Client: The target is ribosome maturation factor RimM from Chlorobiales. How does a binder cover a site that mixes greasy methionines and aromatic rings with charged side chains and exposed backbone? My starting point is a helical minibinder of 69 residues.

Target: MELFLVGRVVKARGLHGEVKIEPMTSFPEKFKTRKKLYIGTTAADAVLIEVVKATIAANGIYLTFNGVSTPEAADHLRGKCLFVDEKNLGKLGKDEAFIHDLIGLDAVNEQGKAIGKVANVMNMPSCDVYEIETTKNFGGKRVMVPAIAEFIAEVDLAQRRVVVKRFEEFL

Starting binder: RRKVERLVRRLKRKFRRIARKYRKIGREEELFEPGMGLYAELRRGVEDPEEYREAWKELFLFIEEEIER

Computed backbone of the complex, before any changes:
């Protein structure tokens, strides 16, 4: 099971087990819709926890969890990390995983032809954007590809590659 | 730098015209497609990588705002 870090519990808030989350993902708005997360000190010891309520405010993200309904229970979560399972993220979830792990990946098109390498990942309000340094066959220039399902078919960290759709349209 | 600013302004105006057309026919959900063409124009019009990155960000944010209008 591959778990991806998306946040950290900062502190408890209120009387009903609410916790403030420091987001560590390019898509913090997804906390509004995620029903299941993993919580633990590391990915290896993380356990499933169900999200009951999510509030995104100007000063932070606040969650409540099933079975965590008192300030004391919430305090026990302080400092723990939140993770998501790749299976529950869909194709776009691979784009949230590890910005640092994404730099240097080989970029290929859907036919497997080399396009270039991921040189940088830009954190934009609606999505991450991959900055790809293209091969000489494509001019050797940098090209910006939004990390959404229309343009990213697969992110494969094991094979160190990303499959880009419709790449010719960015030239 | 002023050249790139003029290009970005031209692309923003072009997108605004396209968006008005799509909204009149109720197809504003499809506005990302014509936006693709504008990114390609920007790619071809800016050679310096840093200028391209900054211009691309500006155009992207503008397009997102226009789509949400």
């Amino acid at each position: 099971m591959e778990l991806f870090l998306v946040g950290r519990v900062v502190k408890a808030r209120g009387l009903h087990g609410e916790v403030k989350i420091e987001p560590m993902t390019s898509f913090p708005e997804k906390f509004k819709t995620r029903k299941k997360l993993y919580i633990g000190t590391t990915a290896a010891d993380a356990v499933l926890i169900e999200v009951v309520k999510a509030t995104i405010a100007a000063n932070g993200i606040y969650l409540t969890f099933n079975g965590v309904s008192t300030p004391e229970a919430a305090d026990h979560l302080r400092g723990k990390c939140l993770f998501v399972d790749e299976k529950n993220l869909g194709k776009l979830g691979k784009d949230e995983a590890f910005i640092h792990d994404l730099i240097g990946l080989d970029a290929v098109n859907e036919q497997g032809k080399a396009i270039g390498k991921v040189a940088n990942v830009m954190n934009m309000p609606s999505c991450d954007v991959y900055e790809i340094e293209t091969t000489k066959n494509f001019g050797g220039k940098r090209v910006m590809v939004p990390a959404i399902a229309e343009f990213i078919a697969e992110v494969d960290l094991a094979q160190r590659r990303v499959v880009v759709k419709r790449f010719e349209e960015f030239l | 730098r002023r050249k790139v600013e003029r290009l970005v302004r031209r692309l923003k105006r072009k997108f605004r015209r396209i968006a008005r057309k799509y909204r009149k026919i109720g197809r504003e959900e499809e506005l990302f497609e014509p936006g693709m063409g504008l990114y390609a124009e920007l790619r071809r019009g800016v050679e310096d990588p840093e200028e391209y990155r900054e211009a691309w960000k500006e155009l992207f944010l503008f397009i997102e705002e226009e789509i949400e209008r």

Consultant: It has to bury the nonpolar surface while giving the polar groups partners. None of these binders has been made or assayed, so all structures and binding effects are predictions. Each design is compared with its parent, the best design so far.

Client: Which way does R43N shift affinity?

Consultant: Upward, by prediction. In binder helix 2, arginine hydrogen-bonds to the backbone of target R142 but lies against the similarly charged K141. Asparagine makes a backbone hydrogen bond with K141, and binder V46 and Y52 gain hydrogen bonds to the target. Relief of repulsion plausibly helps. R43N is kept.

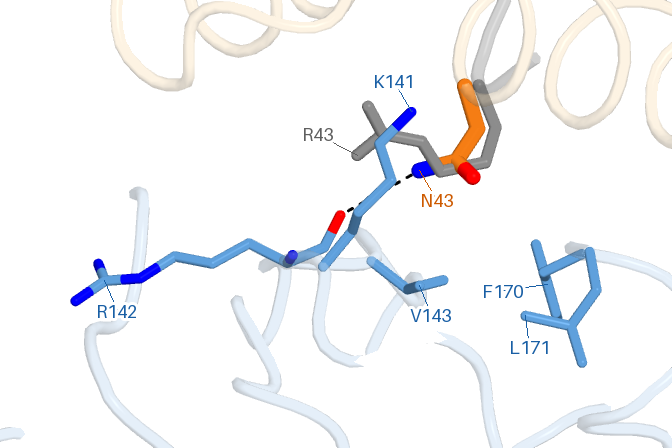
R43N beside target K141, R142, V143, F170 and L171, with the old side chain gray, the new one orange and target residues blue. Throughout, dashed lines are the polar contacts of just the one model drawn; the text goes by what most predictions agree on, which may be fewer bonds.

Client: Is the E64M design tighter or looser than its parent?

Consultant: Far looser, as modelled. E64 in helix 3 hydrogen-bonds to target S126, and methionine is a poor replacement for that carboxylate. The design has no reliable placement, so blaming the lost bond is an inference. The parent stays.

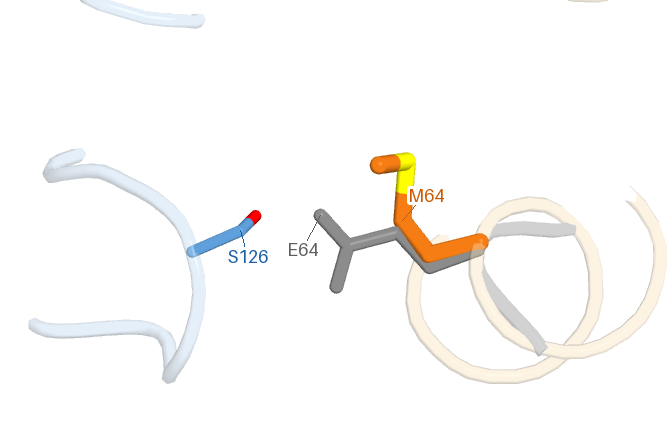
E64M near target S126, laid onto the parent's pose.

Client: Do M36F, L61V and E64K together reduce affinity?

Consultant: Yes, predicted affinity falls sharply, and they are dropped. In the parent, M36 rests against target F151, E169 and F170, L61 covers target M124 and P125, and E64 bonds to S126. The substitutions reshape both nonpolar contacts and reverse a charge, but without a dependable pose their effects cannot be separated.

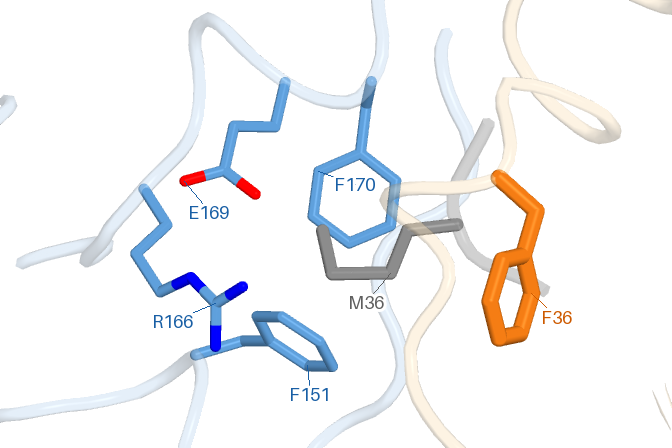
M36F near target F151, R166, E169 and F170, laid onto the parent's pose.

Client: Where does L61E alone move affinity?

Consultant: Downward, in the prediction. Glutamate gives up leucine's hold on target M124 and P125. The binder shifts, losing M36's contact with target E169 and Y52's bond to the target M144 backbone. The parent stands.

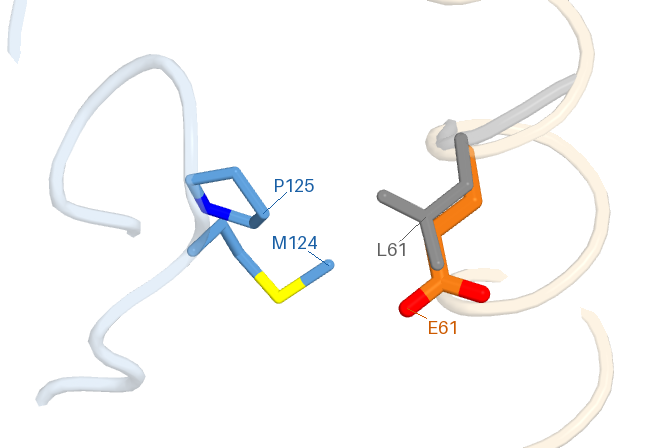
L61E beside target M124 and P125.

Client: Is a design combining G35S, M36I and L61E tighter or looser?

Consultant: Tighter, by prediction. In helix 2, I36 keeps methionine's partners, target F151, E169 and F170, while position 35 still makes no lasting contact. Here E61 lies against target M124, so its effect seems to depend on context. The less flexible isoleucine may suit the aromatic patch, but no substitution earns individual credit. All three carry forward.

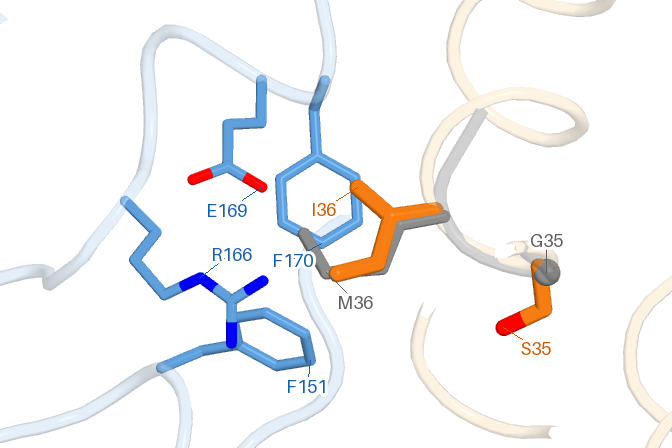
M36I and G35S with target F151, R166, E169 and F170, the old binder laid onto the new pose.

Client: Does the set K21R, Y39L, E47D and Y52L reduce affinity?

Consultant: No, computed affinity rises. Loop residue D47 forms a salt bridge with target K141 that glutamate did not. L52 in helix 3 loses tyrosine's backbone bond and its contact with target V143, sitting against R142 and M144, while binder N43 picks up V143 and M144. L39 gives up tyrosine's contact with target F170, and position 21 stays off the interface. The gains may outweigh the losses, and all four are kept.

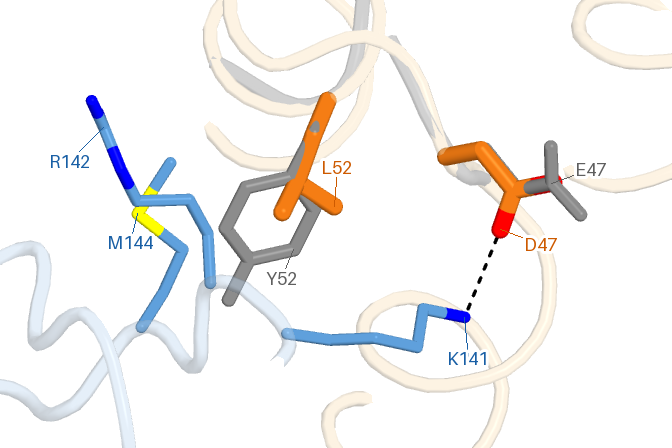
Y52L and E47D with target K141, R142 and M144, the old binder laid onto the new pose.

Client: In which direction do K14R, E33N, E51D and E64M take affinity?

Consultant: Downward, as modelled. N33 in helix 2 forfeits the salt bridge to target R166, and M64 touches target S126 without the hydrogen bond. Positions 14 and 51 have no stable target partner, so those polar losses are the likelier cause. The parent stays.

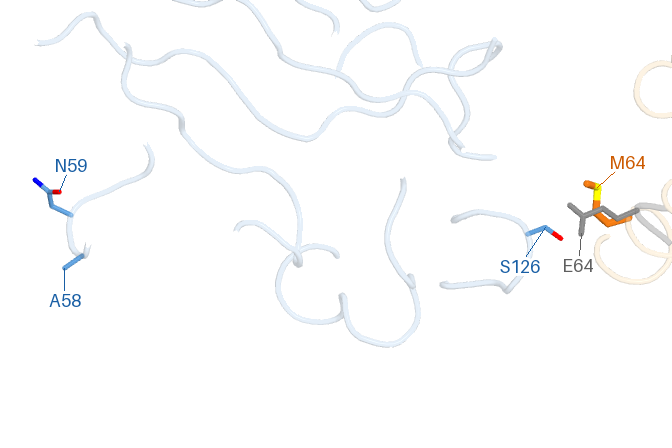
E64M with target A58, N59 and S126.

Client: Tighter or looser with E33G, W56A and E64M?

Consultant: Much looser, by prediction, so none is kept. W56 in helix 3 spans a nonpolar surface including target V129, M144 and P146, which alanine is too small to cover. The side chains that bond to target R166 and S126 also go. No trustworthy pose emerges to show which loss matters most.

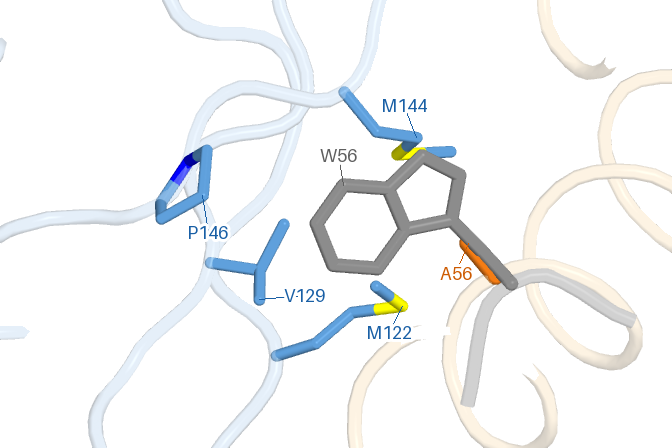
W56A with target M122, V129, M144 and P146.

Client: Do E61F, E64D and E68Y lower affinity?

Consultant: Yes, it is expected to drop. F61 trades target M124 for A58 and P125, D64 retains the bond to target S126, and position 68 remains out of contact. Leaving M124 or shortening the acid could be responsible. The parent is retained.

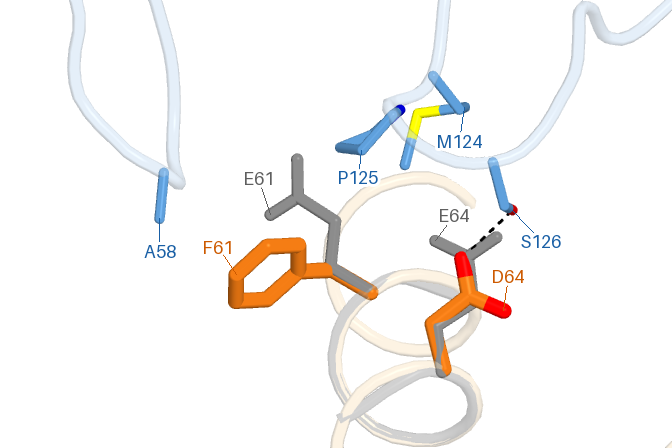
E64D and E61F with target A58, M124, P125 and S126, the old binder laid onto the new pose.

Client: Which way does L42V move affinity?

Consultant: Upward, by computation, and it is kept. Neither side chain at this helix 2 position steadily touches the target. Binder K57 gains contact with target M122, so an indirect adjustment is possible, but the contacts offer no clear explanation.

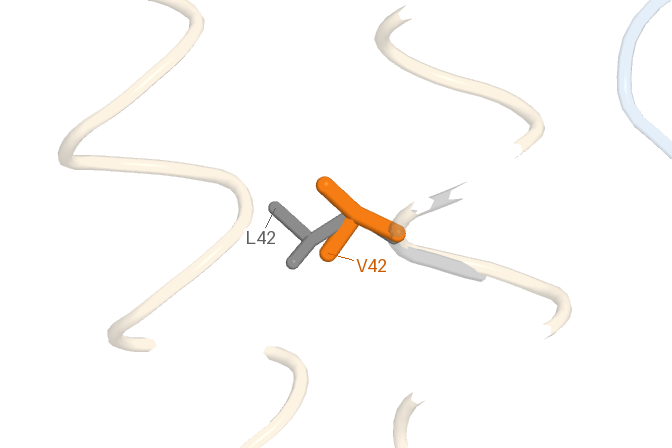
L42V, with no target residue close enough to draw.

Client: Is the N43G and E64A design tighter or looser?

Consultant: Far looser, in the prediction. N43 nestles against target V143 and M144 and bonds to the backbones of M144 and F170, whereas glycine only grazes K141. A64 loses target S126, and binder R44 and D47 lose their links to K141. A polar network seems to unravel, and the parent stays.

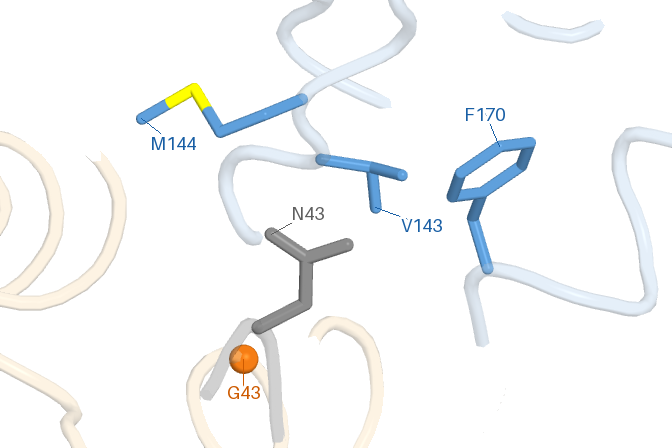
N43G with target V143, M144 and F170.

Client: Do F32M, W56I and E64D weaken binding?

Consultant: Yes, predicted binding is much weaker. I56 reaches target M144 but not V129 or P146, while M32 still meets target F151 and D64 still bonds to S126. Losing the broad indole ring is a plausible cause, which new contacts from binder L39 and F60 apparently cannot offset. None carries forward.

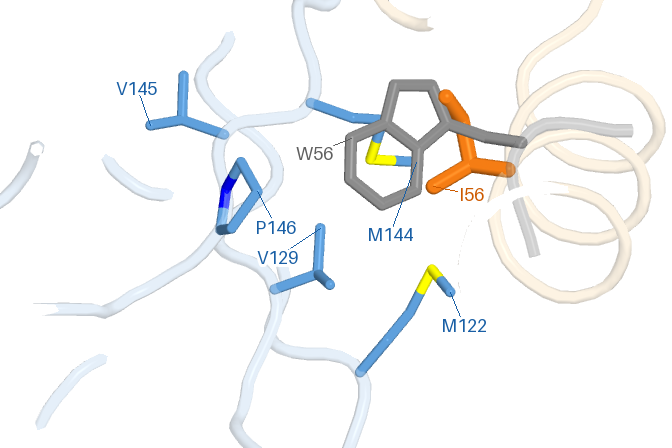
W56I with target M122, V129, M144, V145 and P146.

Client: Where do I36Y and N43R send affinity?

Consultant: Steeply downward, as modelled, with no credible bound arrangement. Tyrosine may crowd isoleucine's place against target F151, E169 and F170. Arginine would replace asparagine's backbone-binding amide with positive charge near target K141. Either could contribute, and the parent stands.

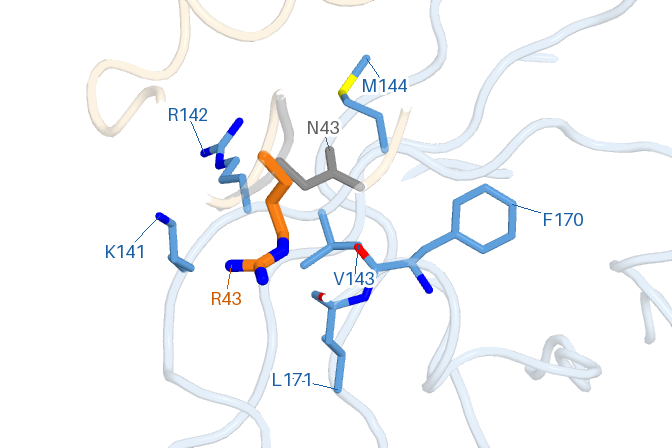
N43R near target K141, R142, V143, M144, F170 and L171, laid onto the parent's pose.

Client: Is P49A tighter or looser?

Consultant: Neither; predicted affinity about matches the parent's. Proline in helix 3 only brushes target E131, and alanine brushes E131 and R142, consistent with a peripheral role. P49 stays.

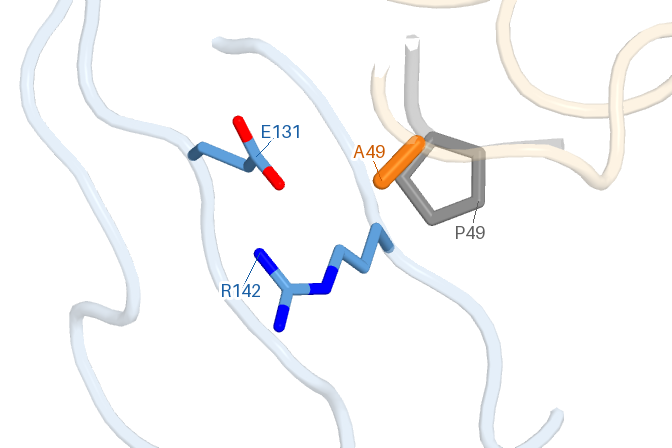
P49A with target E131 and R142.

Client: Do R1S and P34A reduce affinity?

Consultant: No, it is predicted to increase. Neither position engages the target, but binder F32 gains target I148, and binder E33 is no longer near the like charge of target E150. Removing proline may steady helix 2, though that effect is not isolated. Both are kept.

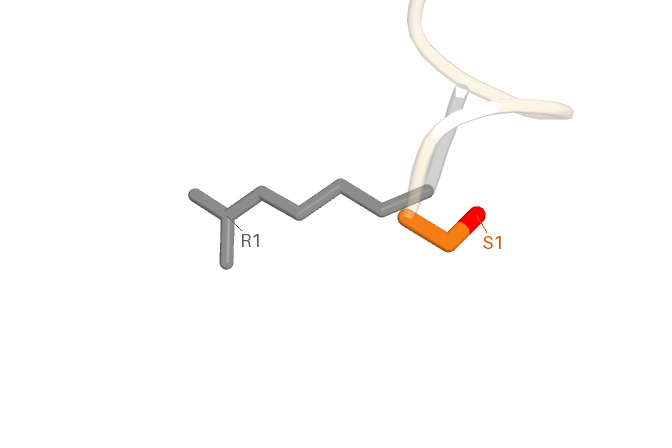
R1S, with no target residue close enough to draw.

Client: How do N43T, L52D and E61Y shift affinity?

Consultant: Strongly downward, by prediction. T43 touches target R142 but lacks asparagine's hydrogen bonds. D52 gains a salt bridge to R142 while abandoning target M144, and Y61 adds target P125 to its M124 contact. Binder R44 and D47 lose target K141, and binder F32 loses F151. The new contacts seem poor compensation, and the parent stays.

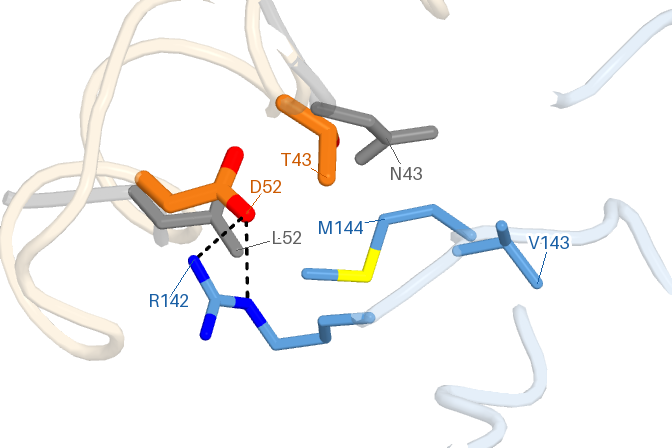
N43T and L52D with target R142, V143 and M144, the old binder laid onto the new pose.

Client: Which design is best overall?

Consultant: The one carrying R1S, K21R, P34A, G35S, M36I, Y39L, L42V, R43N, E47D, Y52L and L61E. It is predicted to bind far better than the start, with a confidently modelled interface.

Final binder: SRKVERLVRRLKRKFRRIARRYRKIGREEELFEASIGLLAEVNRGVDDPEELREAWKELFEFIEEEIER

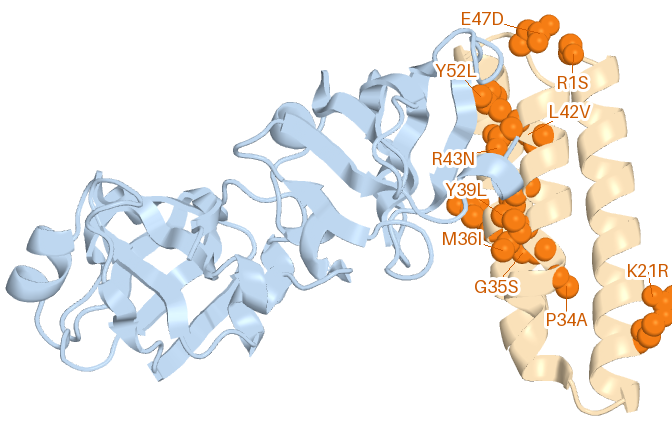
The final complex, with the target pale blue, the binder pale orange and side chains that differ from the start as orange spheres.

Client: What does this target want from a binder?

Consultant: The predictions favor nonpolar cover secured by polar anchors. Binder W56 supplies a broad ring over target V129, M144 and P146. Binder L52 meets target M144 and F60 meets M124, while binder F32 and I36 cover the patch around target F151 and F170.

Single substitutions best support a small neutral amide at binder 43, facing the target's backbone, and glutamate at 64, facing target S126. Acids at binder 33 and 47 pair with target R166 and K141, though their value, like that of W56, is inferred from combined substitutions. Position 61 depends on context and seems best kept against target M124.

The predictions argue against shrinking W56, putting arginine at 43, replacing E64 or trading M144 coverage for a salt bridge. More tentatively, they also disfavor an aromatic ring at 36.